Engineer: The target is a SnoaL-like domain-containing protein from Psathyrellaceae: MSSTSSPSPPCFNPGESPNISFSRPRAPSPYMKALLKYVDAVNQRDFEAMESVFDEALEHRILPKSLERPVLTKRLYGEYWRGVMALFERFETKVIEVIEAGDKMTVHASSSGTSLSGTPYRNEYVLMIHFTPPVEAGGLPRMRYLKEFVDSGFSMRFFKEERERQRVAREGVVGAFS

The starting design is a 68-residue minibinder: GLIFSRAEIAIGYARFAAFNLNESQYKEEIELFKEVLEELKEEGASEEEIKKMEEILELMKEALKEYQ

Predicted complex (target, then binder):
Amino acid sequence: MSSTSSPSPPCFNPGESPNISFSRPRAPSPYMKALLKYVDAVNQRDFEAMESVFDEALEHRILPKSLERPVLTKRLYGEYWRGVMALFERFETKVIEVIEAGDKMTVHASSSGTSLSGTPYRNEYVLMIHFTPPVEAGGLPRMRYLKEFVDSGFSMRFFKEERERQRVAREGVVGAFS
Amino acid sequence: GLIFSRAEIAIGYARFAAFNLNESQYKEEIELFKEVLEELKEEGASEEEIKKMEEILELMKEALKEYQ
Repeated sequence: MSSTSSPSPPCFNPGESPNISFSRPRAPSPYMKALLKYVDAVNQRDFEAMESVFDEALEHRILPKSLERPVLTKRLYGEYWRGVMALFERFETKVIEVIEAGDKMTVHASSSGTSLSGTPYRNEYVLMIHFTPPVEAGGLPRMRYLKEFVDSGFSMRFFKEERERQRVAREGVVGAFS
Repeated sequence: GLIFSRAEIAIGYARFAAFNLNESQYKEEIELFKEVLEELKEEGASEEEIKKMEEILELMKEALKEYQ
């Protein structure tokens, strides 16, 4: 049993966890401002504002690499978000924790929503972001690299279930026409 | 509640698919999308809907090139 008197981490009571919640800083760094602009744009379905946070050479990657997802450009990642917003009646992204290190940032975040078919959606992410300097003087830094660890088990099940629902609906229509 | 056409639903899934599928699965999704497009043409879907779906098919082909 260690008896060193170093500061202890918070002690968790049984049945309770510390409530980790993100609060917007009063004096945000430019990188924090860029992150929050992105999150707000996603939550407001403001694609133009969302894309304004991306560097023109954006590289978006899904992790872990074993998922074998494509590396998306700014254009393709923008199309992904348009698809997300078209498929969800409600979709919200929530920042849980941010760690900044200069022009690099790690973000623990979650999303929740409801698909058009009524299926609840939840996912959890760690974003690893590398920023570049703003294009214009006085602008915000832009995301050059956006790597995203996802809860791959849930997202794969969700997509499979939604695709199956589309297939069942299509088979009903195809059966009526063929 | 929201009501979406079959075309709008197919487009949403097509845009969403690359995020969730490996290359082999994505190729299958492209073929499914082509089948839906042909069915909608036969059903008399509007020129606007057909054009939009054809643009999305090209987007899917573009995304396929980004798989490694």

Where does it sit?

Analyst: Its first and third helices meet the target's R69–L87 stretch and the helix carrying F159 and R163. All structures and binding outcomes here are computed, not measured.

Engineer: Round one is N22S and E35R. Loop residue N22 grazes target L67, E68 and R69; E35, in helix 2, grazes target R170. Do they hurt or help?

Analyst: Neither, by prediction, so the start remains the incumbent. S22 still brushes the target loop and R35 makes no steady contact, suggesting both are peripheral.

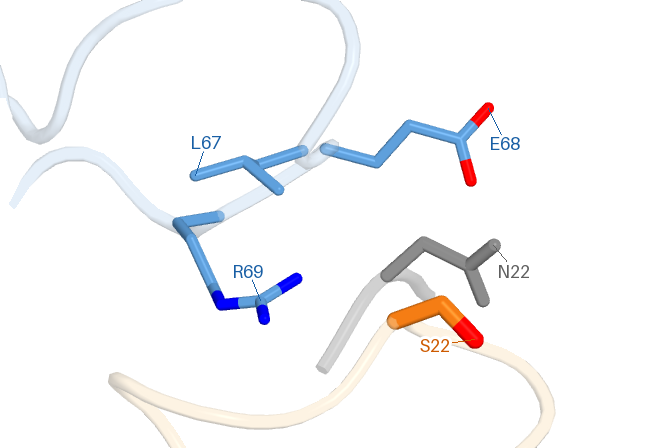
N22S near target L67, E68 and R69, with the old side chain gray, the new orange and the target blue. Only one of the repeated predictions is pictured each time, with dashes for its possible hydrogen bonds; the text follows the consensus of the predictions, so the two can differ.

Engineer: Next, Y13V and L59E. In helix 1, Y13 lies against target L87, E162 and Q166, hydrogen-bonding to E162. In helix 3, L59 rests on target L76 and E79. Do they strengthen binding?

Analyst: No, predicted binding gets far weaker, with no reliable pose. Losing the ring could cost packing, and E59 could repel target E79, but the effects are inseparable.

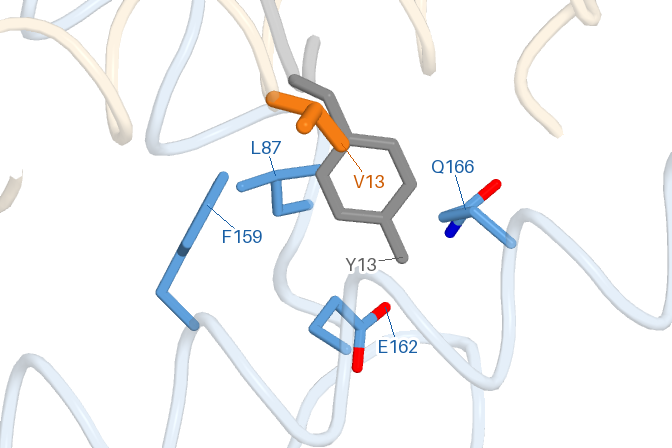
Y13V with target L87, F159, E162 and Q166.

Engineer: E39P and E62Y replace salt bridges to target R170 and R75, from helices 2 and 3. Briefly, the effect on binding?

Analyst: Essentially none predicted, and neither is kept. P39 loses contact, while Y62 lies on target R75 and L76 and hydrogen-bonds to T73, perhaps compensating.

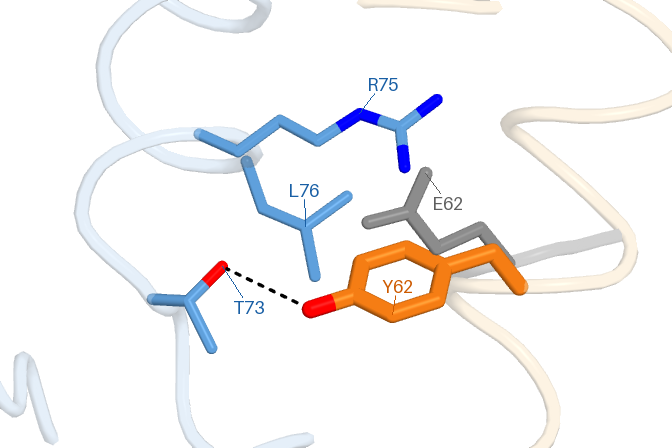
E62Y with target T73, R75 and L76.

Engineer: E29, in helix 2, pairs with target R163, and Y67, near the binder's end, leans on target R69 and P70. Do E29Q and Y67F hurt or help?

Analyst: They hurt badly in the model, leaving no dependable pose. Either the lost charge or the lost hydroxyl could matter.

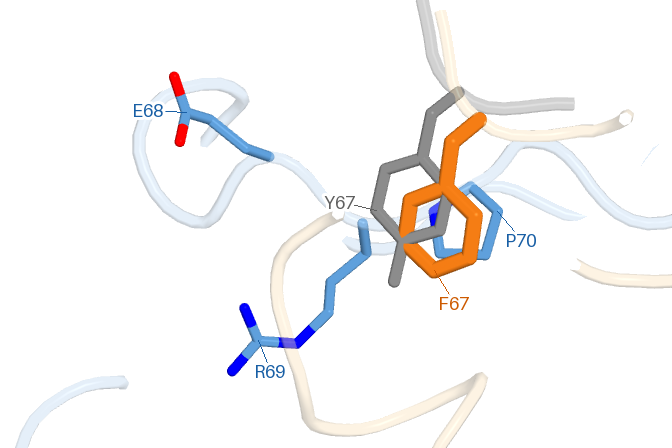
Y67F with target E68, R69 and P70.

Engineer: Does Y67L alone, at that same contact, strengthen binding?

Analyst: No, predicted binding gets far weaker, and the pose is again uncertain. Both replacements lack tyrosine's hydroxyl and this one lacks its ring, so the whole side chain may be needed.

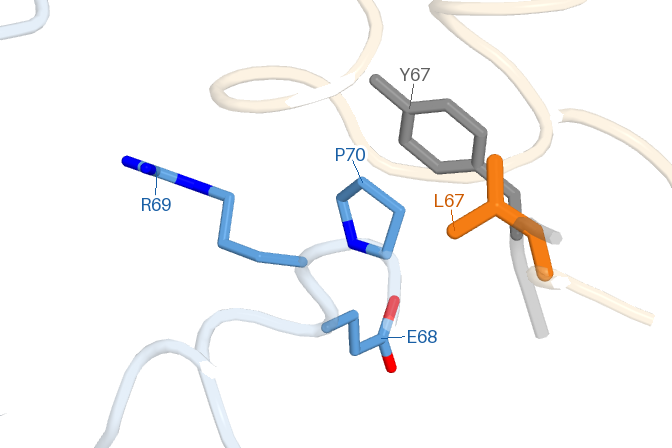
Y67L with target E68, R69 and P70.

Engineer: A18, in helix 1, just reaches target R69 and P70. A18I and binding?

Analyst: Improves it in the prediction, making a new incumbent. I18 settles against target L72, probably burying hydrophobic surface that alanine cannot reach.

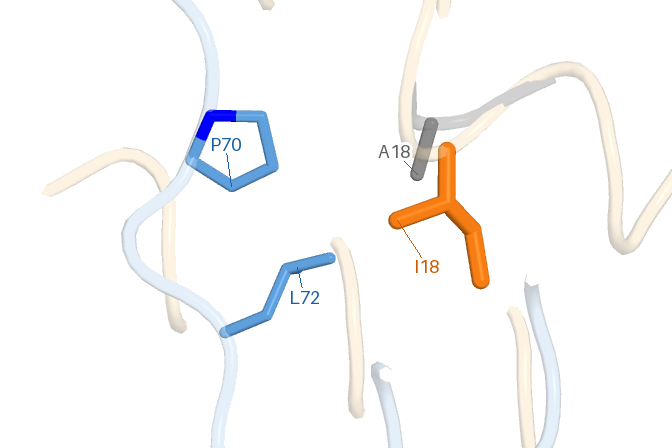
A18I with target P70 and L72.

Engineer: Does N22P, where the binder skims target L67 through R69, hurt or help?

Analyst: It is predicted to hurt greatly. P22 meets target M156, but binder N20 loses its backbone hydrogen bond to target R69. Since serine was tolerated, proline's rigidity may distort the loop.

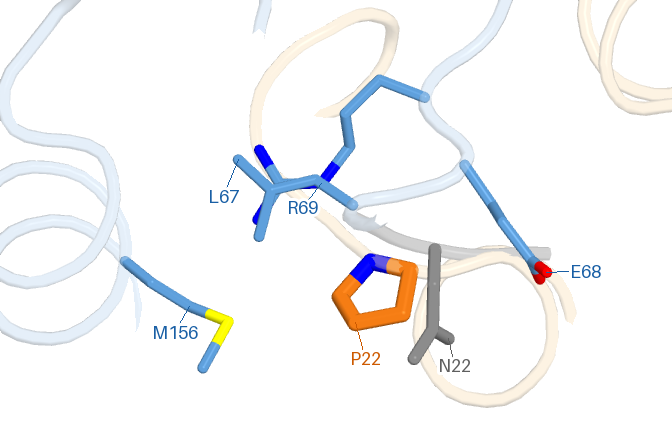
N22P with target L67, E68, R69 and M156.

Engineer: E43, in helix 2, has no steady contact, while E66, in helix 3, touches target L76. Do E43L and E66I strengthen binding?

Analyst: No, computed binding gets far weaker. L43 stays clear of the target, and I66 contacts target P70, V71 and L76. That added packing doesn't explain the loss.

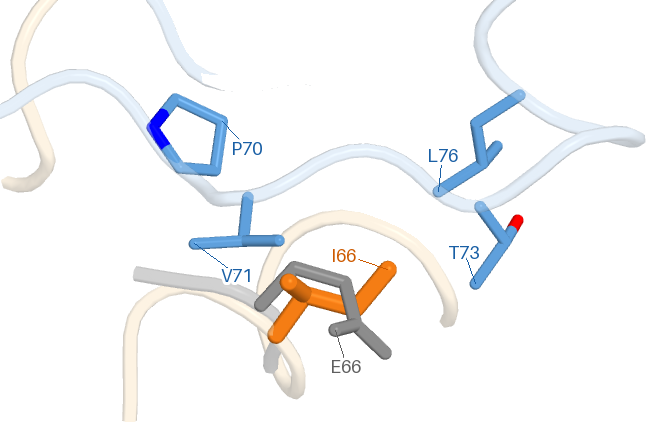
E66I with target P70, V71, T73 and L76.

Engineer: What about N22P with L59E, changing the residue beside the target's R69 loop and the leucine on target L76 and E79?

Analyst: They severely impair predicted binding, and no credible pose emerges. Proline is already costly alone, so glutamate's share is unclear.

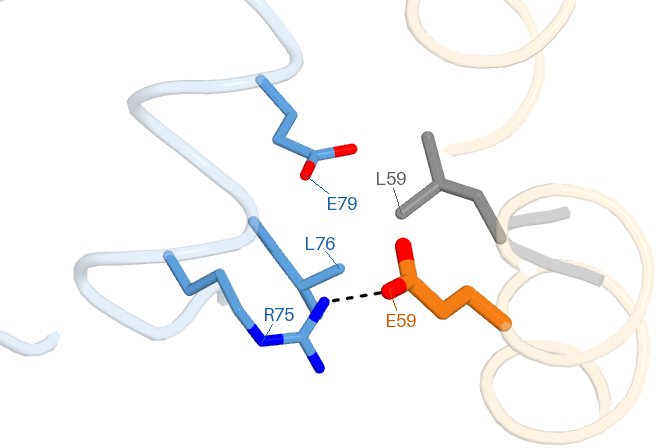
L59E with target R75, L76 and E79.

Engineer: Does L59F alone, against target L76 and E79, hurt or help?

Analyst: It hurts, the model says. F59 keeps those partners, but binder A63 comes off target L76. The bulkier ring may prop helix 3 away.

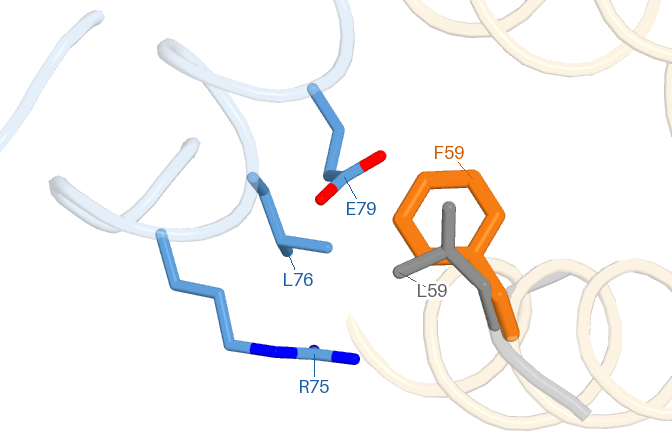
L59F with target R75, L76 and E79.

Engineer: Loop residue L21 rests on target F159, and N22 skirts target R69. Do L21F and N22P strengthen binding?

Analyst: No, predicted binding gets weaker. F21 shifts to target M156 and K160, P22 makes only glancing contacts, and binder A17 and N20 leave target F159. Proline could account for the decline.

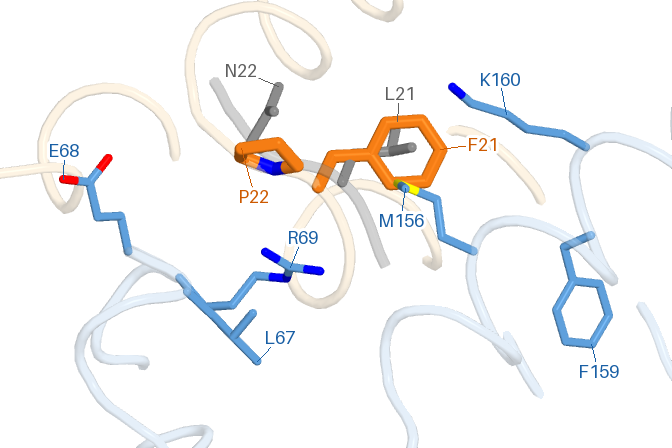
L21F and N22P with target L67, E68, R69, M156, F159 and K160.

Engineer: Y13 sits on target L87, E162 and Q166, and N22 still borders the target loop. Y13W with N22P, and binding?

Analyst: They impair it, as modelled. W13 adds target F159 and R163 and hydrogen-bonds to Q166, while P22 scarcely engages. The loss is smaller than with proline alone, hinting that tryptophan offsets it.

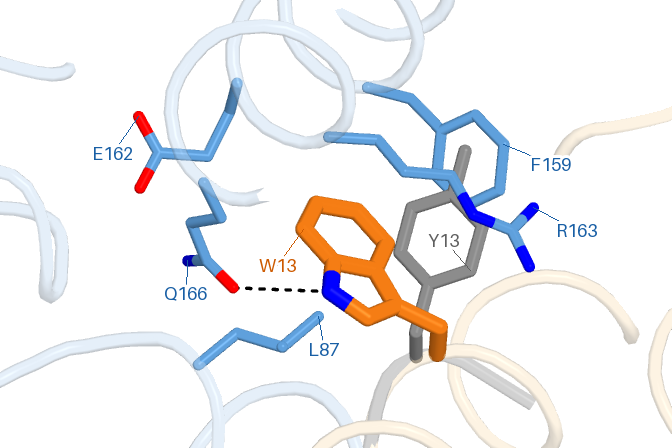
Y13W with target L87, F159, E162, R163 and Q166.

Engineer: F4, in helix 1, touches target L116; the binder's terminal Q68 has no steady partner. Do F4E and Q68N hurt or help?

Analyst: They help predicted binding, and both enter the incumbent. Neither new residue holds a target contact, so the interface offers no clear explanation.

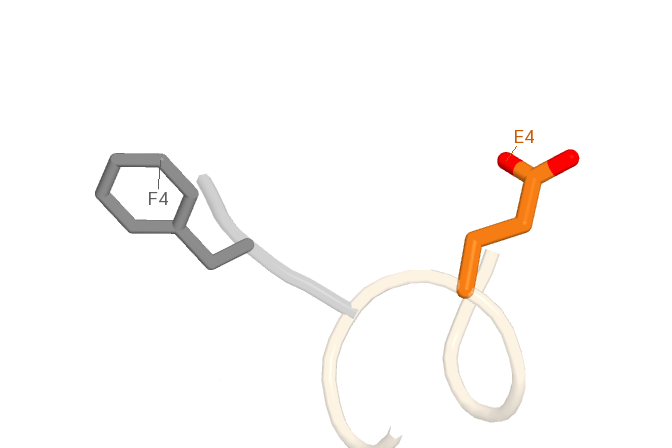
F4E, with the old binder laid onto the new pose and no target residue close enough to draw.

Engineer: L21 lies on target F159, and E66 now only brushes target P70, V71 and L76. Do L21G and E66R strengthen binding?

Analyst: No, computed binding gets weaker. R66 hydrogen-bonds to target V71's backbone and lies along L76, but G21 gives up target F159. That lost hydrophobic contact is a plausible cause.

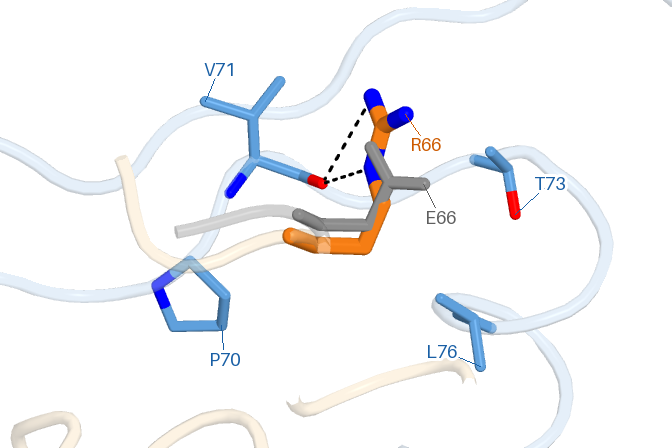
E66R with target P70, V71, T73 and L76.

Engineer: F16, in helix 1, nestles among target Y80, V84, L87, F88, F158 and F159. E62 pairs with target R75. What do F16Y and E62L do?

Analyst: They impair predicted binding. Y16 gains target G83 but loses F88 and F158, and L62 forfeits the salt bridge. A hydroxyl may suit this greasy pocket poorly, though neither change is isolated.

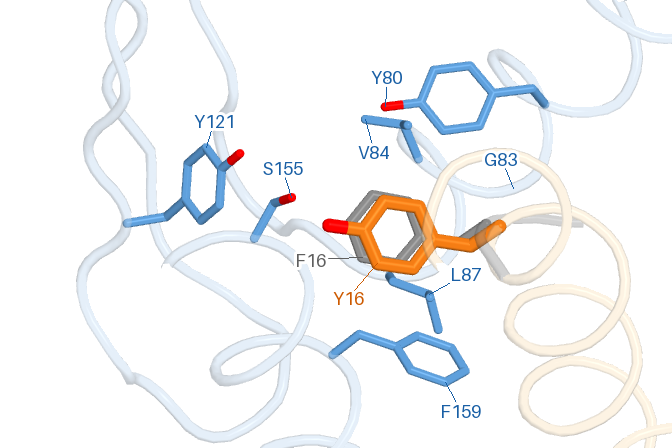
F16Y with target Y80, G83, V84, L87, Y121, S155 and F159.

Engineer: I9, in helix 1, touches target Q166. Does I9W hurt or help?

Analyst: It is expected to hurt. W9 retains that contact, but binder Y13 loses it, and binder F19 loses target E148. The large ring may crowd its neighbors.

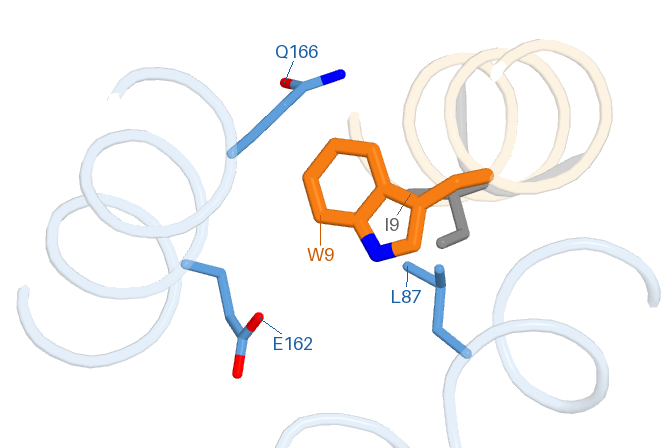
I9W with target L87, E162 and Q166.

Engineer: Y13 contacts target L87, F159, E162 and Q166, while E66 grazes target P70, V71 and L76. Do Y13W and E66R together strengthen binding?

Analyst: Yes, they strengthen predicted binding, and both are kept. W13 extends to target R163 and hydrogen-bonds to Q166. R66 bonds to target V71's backbone and lies against T73 and L76. Their earlier losses may reflect their partners, N22P and L21G, but neither earns sole credit here.

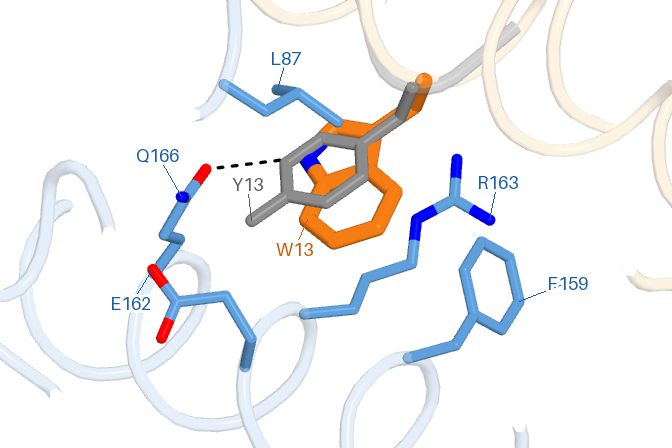
Y13W with target L87, F159, E162, R163 and Q166.

Engineer: Which design is best overall?

Analyst: The one carrying F4E, Y13W, A18I, E66R and Q68N: GLIESRAEIAIGWARFAIFNLNESQYKEEIELFKEVLEELKEEGASEEEIKKMEEILELMKEALKRYN

Its predicted binding is far better than the start's, with a confidently modelled interface.

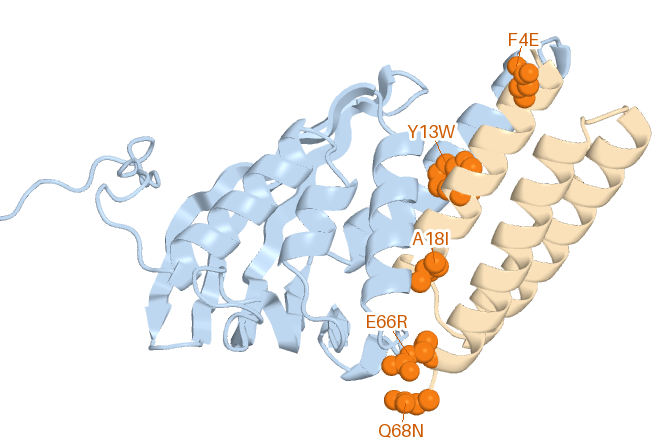
The whole final complex, target pale blue and binder pale orange, with side chains that differ from the start as orange spheres.

Engineer: So what does this target want?

Analyst: The predictions favor a largely hydrophobic face on binder helix 1. W13 spans target L87 and the F159 helix, F16 fills the pocket by target Y80 and V84, I18 reaches target L72, and F19 meets target H60, I62 and Y80. Just beyond, binder L21 covers target M156 and F159.

At the binder's other end, they favor leucine at 59 against target L76, arginine at 66 beside target V71, and tyrosine at 67 on target R69 and P70. Binder R15, E29 and E62 retain salt bridges to target E79, R163 and R75, though none is tested alone.

They disfavor proline at binder position 22, leucine at 67, phenylalanine at 59 and tryptophan at 9. Evidence from paired changes also cautions against valine at 13, tyrosine at 16, glycine at 21, glutamate at 59 and isoleucine at 66.